Substitutions in a nanobody against a halobacterial output domain

The target is a halobacterial output domain-containing protein from Halobacteria.

Target sequence: MAPSTPRDSDTSPDLLVDIVETLETHGLPSDSYQLHDAVDVEALERLLVSSAGDVEVRFTVEGIQLVVTQDGVDVLLDEPAGSPDH

Starting nanobody binder, numbered sequentially along its chain: DVQLVESGGGLVQPGGSLRLSCAASGFTIGNYRSGWFRQAPGKEREFIGAIASNGDVSYYAVSEKGRFTISRDNSKNTLYLQMNSLRPEDTAVYYCAAGPDDDEYPINEGSYDYWGQGTLVTVSS

Folding the sequences together gives this model.
């Protein structure tokens, strides 16, 4: 197993992949929505870097509200997503 | 000309909620990034949050941790700030602001061209 950087194959893969995987985990397959209709991922990446972790960004894809920070991608807990807290 | 007018401030008990309004005139608020800042006595003005011009994306200071929600009603040309779980440290003058939604950073006051005169929120037990 190589601990090489997983981002060397795409031009900004970590955030886009994280968003898509998070939506898929919550039941929204990638072929059921157009991410660029909801958010400009490249602009989001620039903002997160320049804000030094002081800003969170929220947007909604097909009724799932995402929260993105320097630490990653989450779903906003006030949704009835049933987040497991144990 | 261009004007932003905040309203809805007042006295509220800790744990309470308050909704601030910011009515825009002289321009269409939905064509701008717009948001809220606040300034407590003796402190620097700080960013609370903003909503992008297209309305699909919002930005919040991490320190507020989900207590505040920004929304916009384009039919009324009005921006809102919903504040929940208010604490005495939320006592401040709250300002709404609007600016071009280009590559400028939403937390920078210099990114906003138009400012309201502010509305006072006092949270006191």
């Amino acid at each position: 197993m190589a601990p090489s950087t997983p981002r060397d194959s795409d031009t900004s893969p970590d955030l886009l992949v994280d968003i898509v995987e998070t939506l898929e985990t919550h039941g929204l397959p990638s072929d059921s929505y157009q991410l660029h209709d909801a958010v400009d991922v490249e602009a989001l990446e620039r903002l997160l870097v320049s804000s030094a972790g002081d800003v969170e960004v929220r947007f909604t894809v097909e009724g799932i509200q995402l929260v993105v920070t320097q630490d990653g991608v989450d779903v906003l807990l006030d949704e009835p997503a049933g987040s497991p807290d144990h | 000309d261009v004007q932003l007018v905040e309203s809805g401030g007042g006295l509220v008990q800790p744990g309470g909620s308050l909704r601030l309004s910011c009515a825009a005139s002289g321009f269409t608020i939905g064509n701008y990034r717009s948001g809220w800042f606040r300034q407590a006595p003796g402190k620097e003005r700080e960013f609370i949050g903003a909503i992008a011009s297209n309305g699909d994306v919002s930005y919040y200071a991490v320190s507020e941790k989900g207590r505040f929600t920004i929304s916009r009603d384009n039919s009324k040309n009005t921006l809102y700030l919903q504040m929940n779980s208010l604490r005495p440290e939320d006592t401040a003058v709250y300002y709404c602001a609007a600016g071009p939604d280009d590559d400028e950073y939403p937390i920078n006051e210099g990114s906003y061209d138009y400012w309201g005169q502010g509305t006072l929120v006092t949270v006191s037990s």

Every structure here is computed, and every binding outcome is inferred from those models rather than measured.

Step 1. With Ser58→Thr in the binder's CDR2, predicted affinity improves. Both residues make the same backbone hydrogen bond to target Arg58, so the contacts do not explain the gain. Threonine's branched side chain favors an extended backbone and may steady the pairing with this target strand. The variant becomes the reference, the design on which further substitutions are made and judged.

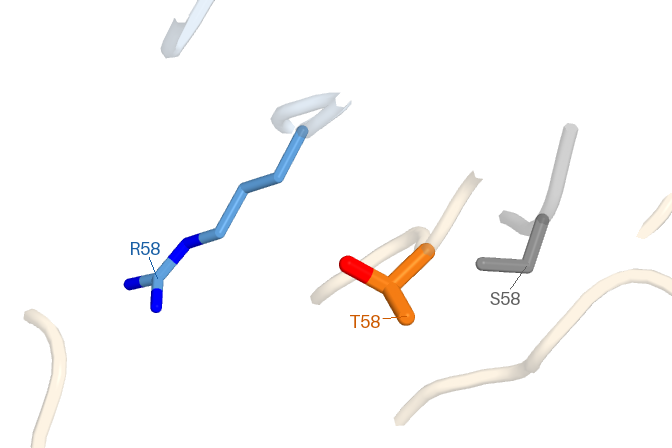
Ser58→Thr beside target Arg58, with the old side chain gray, the new one orange and the target blue. Here and below, any dashes link polar atoms that lie close in one sampled model; a bond that most other predictions lack is treated as absent in the text.

Step 2. The predicted effect of Tyr59→Ile in CDR2 is neutral. Tyrosine rests against target Leu47 and Val57; isoleucine keeps both and adds target Val55, while binder Tyr105 meets target Ser50. Isoleucine appears to suit this hydrophobic patch without offering an advantage, and the reference keeps tyrosine.

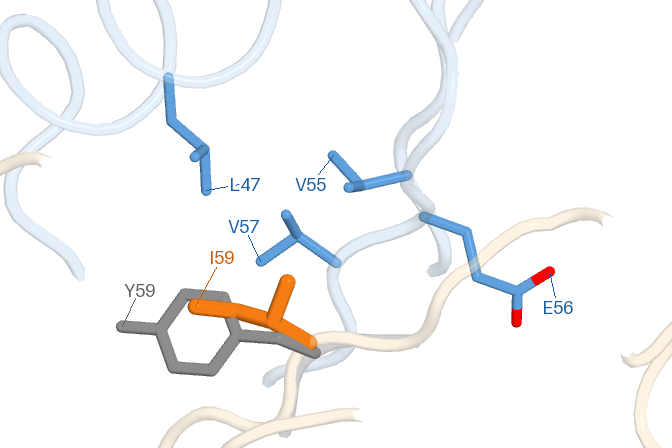
Tyr59→Ile with target Leu47, Val55, Glu56 and Val57.

Step 3. The variant with Val57→Tyr in CDR2 and Tyr105→Asp in CDR3 is predicted to bind less strongly than the reference. Binder position 57 goes from glancing contacts to packing against target Phe59, and position 105 turns a light touch on target Ser50 into a hydrogen bond. These closer contacts do not explain the decline, and both substitutions are dropped.

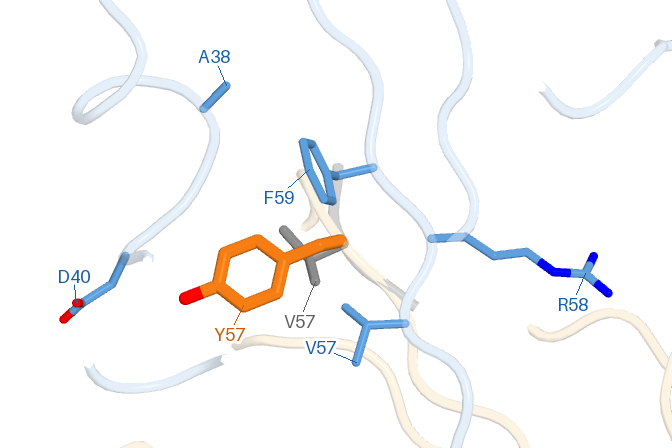
Val57→Tyr with target Ala38, Asp40, Val57, Arg58 and Phe59.

Step 4. With Val57→Ile in CDR2 and Asp103→Pro in CDR3, computed affinity goes up. The longer isoleucine reaches target Val39, and proline settles against the target's helical Ala43, where aspartate had no lasting contact. Binder Pro106 and Ile107 lose their packing against target Leu47 and Ser51, respectively. The new nonpolar contacts may outweigh those losses, though neither substitution can be credited alone. Both enter the reference.

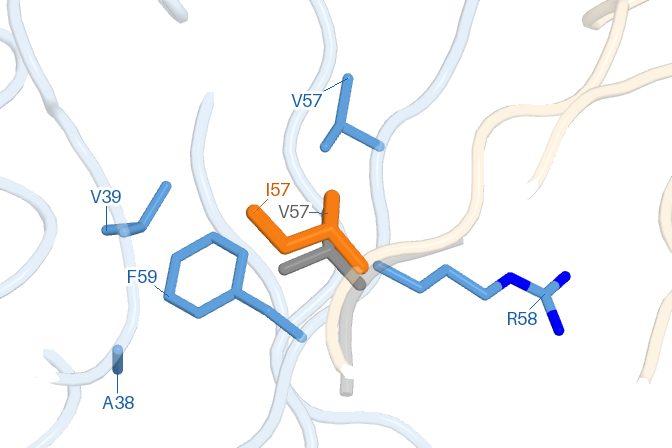
Val57→Ile with target Ala38, Val39, Val57, Arg58 and Phe59.

Step 5. For the binder carrying Asp56→Ser in CDR2, modelled association is on par with the reference. Either side chain only grazes target Arg58, Phe59 and Thr60, suggesting that the negative charge contributes little. Aspartate stays.

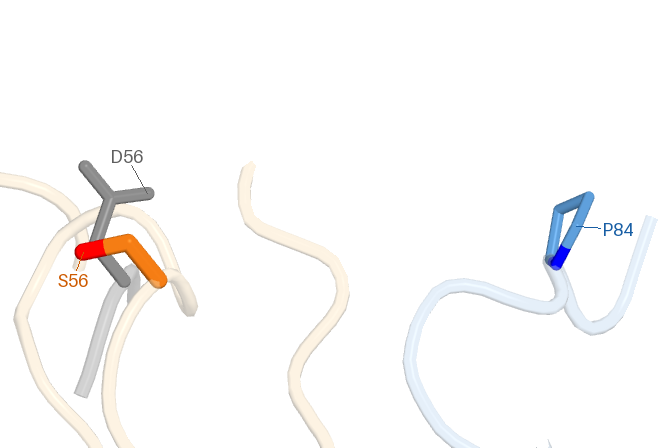
Asp56→Ser with target Pro84.

Step 6. With Ile57→Val in CDR2 and Asp102→Ser in CDR3, predicted affinity declines. The shorter valine gives up target Val39, while binder position 102 has no stable target contact in either form. Lost packing or an indirect effect on CDR3 could be responsible. The reference is unchanged.

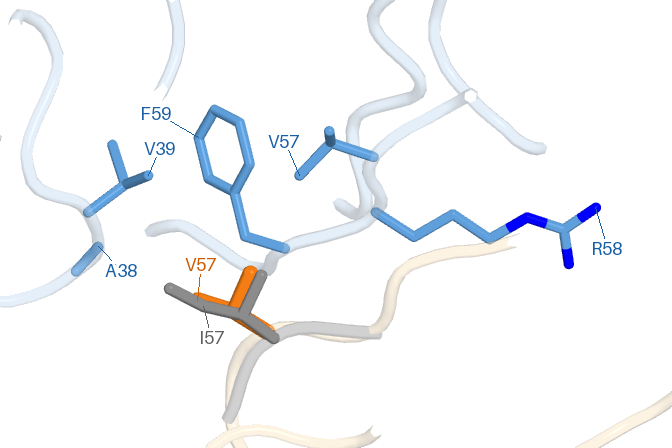
Ile57→Val with target Ala38, Val39, Val57, Arg58 and Phe59.

Step 7. The computed effect of Gly55→Ala with Ile57→Thr, both in CDR2, is unfavorable. Binder position 55 remains without a steady partner, and the smaller, more polar threonine loses target Val39. Binder Tyr60 also stops packing against target Glu56. New contacts from binder Pro103 to target Arg46 and Ser50, and from binder Pro106 to that serine, apparently do not compensate. Neither substitution is kept.

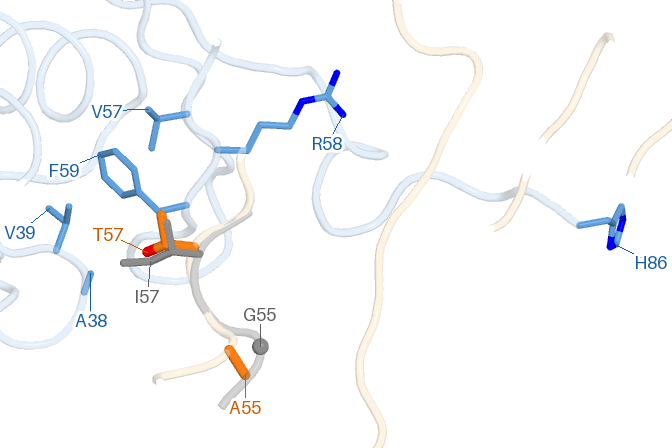
Ile57→Thr and Gly55→Ala with target Ala38, Val39, Val57, Arg58, Phe59 and His86.

Step 8. The Asp56→Thr variant is expected to bind about as strongly as the reference. Like aspartate and serine, threonine merely brushes target Arg58, Phe59 and Thr60. These small polar residues seem interchangeable here, and the reference stands.

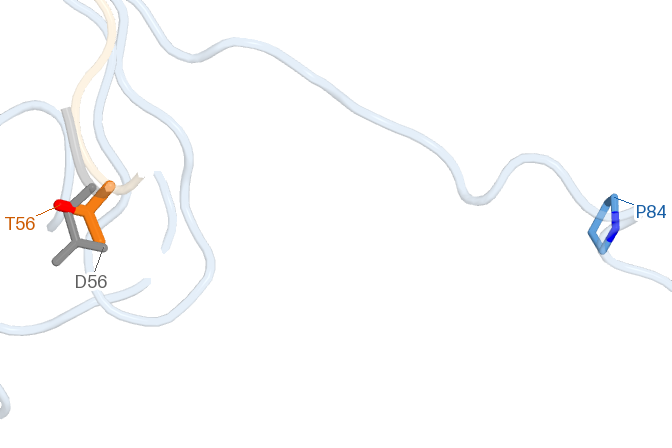
Asp56→Thr with target Pro84.

Step 9. With Gly55→Leu and Tyr59→Ser, predicted affinity goes sharply down. Leucine skims target Asp37 and Ala38, where glycine had no steady contact. Serine loses tyrosine's packing against target Leu47 and Val57, and binder Pro106 replaces Ile107 against target Leu47. Uncovering the hydrophobic patch is a plausible cause, but losing glycine's flexibility may also matter. The pair is discarded.

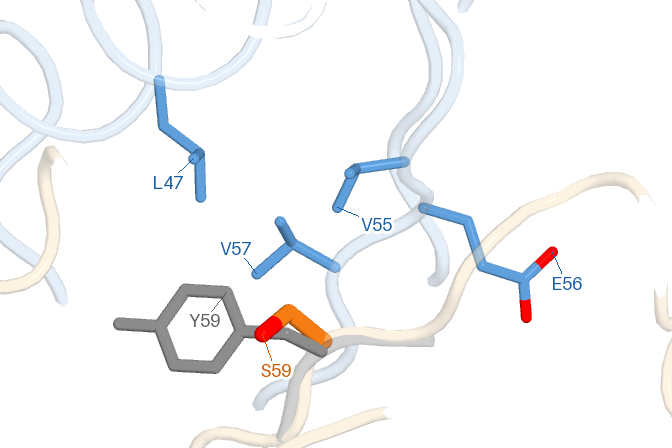
Tyr59→Ser with target Leu47, Val55, Glu56 and Val57.

Step 10. For the binder carrying Arg33→Asp in CDR1 and Ile57→Val, predicted association matches the reference. The charge reversal lies outside the steady contacts, and valine again loses target Val39. Binder Glu104 gains packing against target Ala43 and Arg46, while binder Pro106 takes over from Ile107 at target Leu47. Either these shifts balance or the lost contacts matter little. The reference is retained.

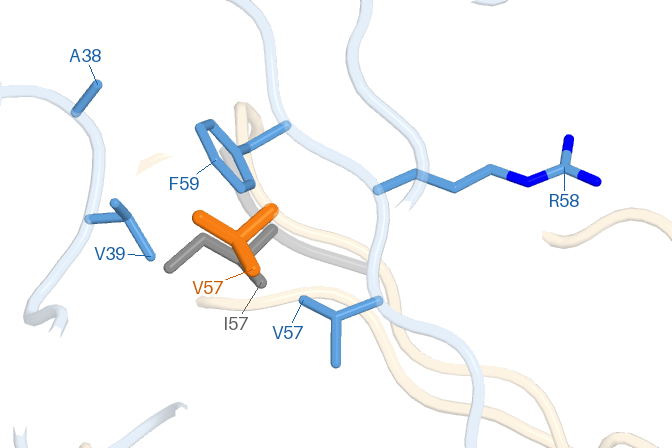
Ile57→Val near target Ala38, Val39, Val57, Arg58 and Phe59.

Step 11. With Asp56→Gly in CDR2 and Tyr105→Trp in CDR3, computed affinity improves. Glycine keeps the same faint contacts, and neither aromatic residue engages the target steadily. Elsewhere, binder Glu104, Pro106 and Ile107 gain packing against target Arg46, Leu47 and Ser51, respectively, while binder Tyr60 loses its packing against target Glu56. The benefit may be indirect, with CDR3 seated better on the target's helical surface, but it cannot be assigned to either substitution. Both join the reference.

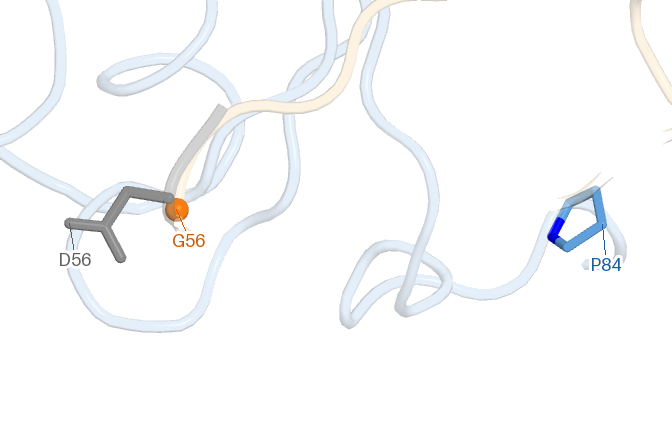
Asp56→Gly with target Pro84.

Step 12. The predicted effect of Glu104→Asp with Asn108→His, both in CDR3, is neutral. The shorter aspartate loses glutamate's packing against target Arg46 but preserves the salt bridge, suggesting that either acid can serve. Binder position 108 has no lasting target contact before or after. Neither substitution is adopted.

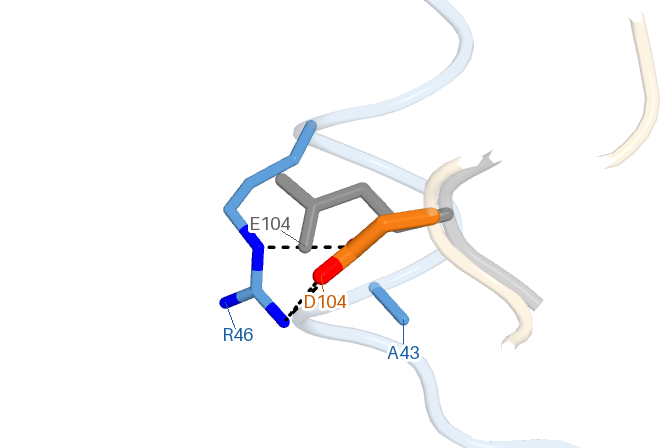
Glu104→Asp with target Ala43 and Arg46.

Step 13. The variant with Asn108→His alone is modelled to bind about as strongly as the reference. Neither side chain holds a contact with the target, which fits that result. Asparagine remains.

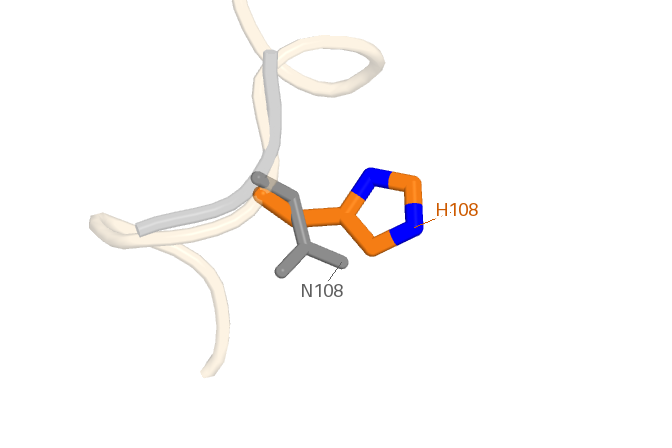
Asn108→His, with no target residue close enough to draw.

Step 14. With Asp101→Pro and Gly110→Ser in CDR3, computed affinity stays flat. Neither position engages the target before or after, although binder Ile107 loses contact with target Val55. The loop seems to tolerate these less flexible residues without benefiting, and the reference stands.

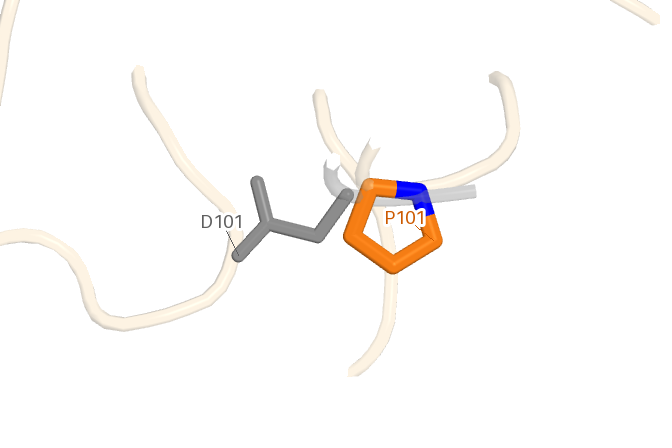
Asp101→Pro, with no target residue near enough to show.

Step 15. For the binder carrying Ile57→Val alone, predicted association is on par with the reference. Packing against target Val39 gives way to light contacts with target Ala38, Val57, Arg58 and Phe59. That packing thus appears dispensable in this background, which cautions against blaming valine alone in step 6 or crediting isoleucine alone in step 4. The reference keeps isoleucine.

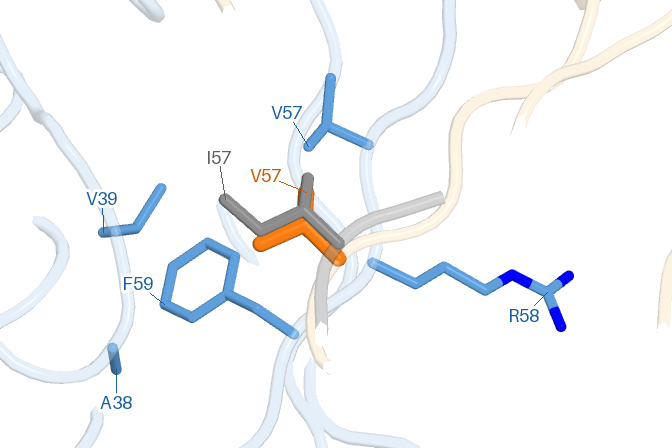
Ile57→Val beside target Ala38, Val39, Val57, Arg58 and Phe59.

Step 16. With Gly30→Tyr in CDR1, predicted affinity holds steady. Neither residue makes a stable target contact, so the added ring presumably has nothing to bind. Glycine stays.

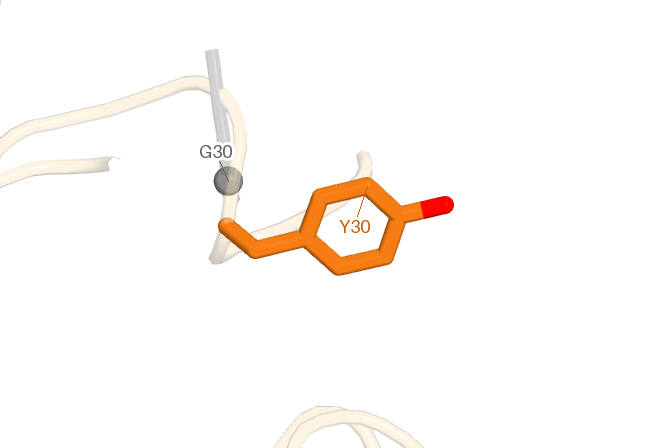
Gly30→Tyr, with no target residue close enough to appear.

Step 17. The computed effect of Gly56→Pro with Tyr59→Phe is strongly unfavorable. Phenylalanine preserves the packing against target Leu47 and Val57, and binder Ile57 gains target Phe59. Proline still grazes target Arg58 and Phe59, but no longer Thr60. These small shifts do not explain so large a loss. Proline may strain the CDR2 backbone, or tyrosine's hydroxyl may matter; the pair is rejected.

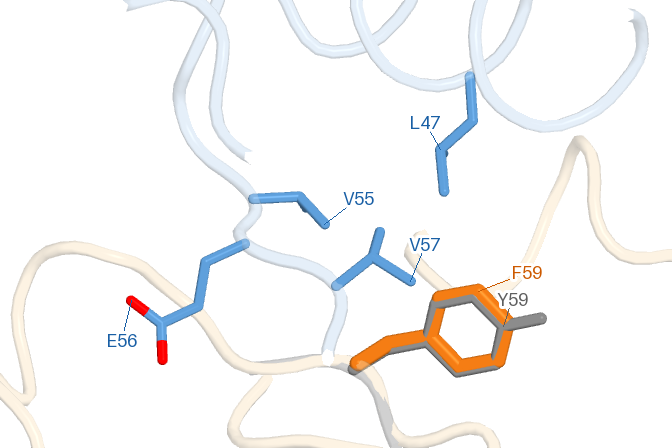
Tyr59→Phe with target Leu47, Val55, Glu56 and Val57.

Step 18. The Tyr59→Leu variant is predicted to bind far less strongly than the reference. Leucine still lies against target Leu47 and Val57, but binder Trp105 now meets target Leu47 and binder Pro103 leaves target Ala43. Isoleucine is tolerated in step 2, so losing the ring is not a sufficient explanation. Leucine's different shape, or its fit with the since-altered loops, may disturb CDR3. Tyrosine is retained.

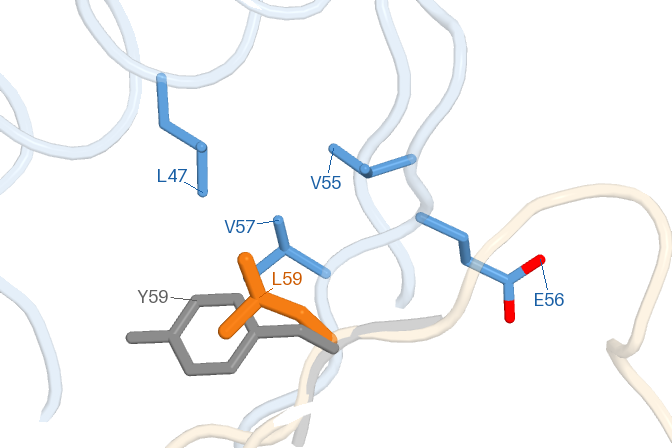
Tyr59→Leu with target Leu47, Val55, Glu56 and Val57.

The best design is the reference from step 11, carrying Asp56→Gly, Val57→Ile, Ser58→Thr, Asp103→Pro and Tyr105→Trp. It is predicted to bind far better than the starting nanobody, with moderate confidence in its modelled interface.

Final sequence: DVQLVESGGGLVQPGGSLRLSCAASGFTIGNYRSGWFRQAPGKEREFIGAIASNGGITYYAVSEKGRFTISRDNSKNTLYLQMNSLRPEDTAVYYCAAGPDDPEWPINEGSYDYWGQGTLVTVSS

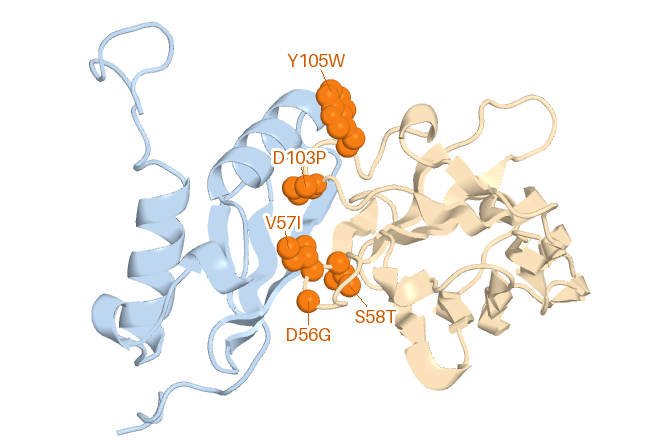
The final complex, with the target pale blue, the binder pale orange and side chains that differ from the start shown as orange spheres.

The predictions favor a binder that pairs with the target's strand and adjoining loop. Binder Thr58, Tyr60 and Val62 make backbone hydrogen bonds to target Arg58, Glu56 and Asp54, respectively, and threonine is preferred over serine at the first of these positions. Binder Tyr59 covers the hydrophobic target residues Leu47 and Val57, while binder position 57 suits a branched nonpolar residue, isoleucine or, in the final background, valine.

On the target's helical surface, the favored CDR3 offers nonpolar side chains and one acid. Binder Pro103 meets target Ala43, binder Pro106 meets target Leu47, and binder Ile107 spans target Ser51 and the strand residue Val55. Glutamate or aspartate at binder position 104 pairs with target Arg46. Binder Gly56 and Trp105 are favored as a pair despite making little direct contact.

The predictions argue most clearly against leucine at binder position 59. Serine or phenylalanine there, proline at 56, tyrosine or threonine at 57, serine at 102, aspartate at 105 and replacements for Gly55 also warrant caution in the binder, although each is seen only alongside a second substitution.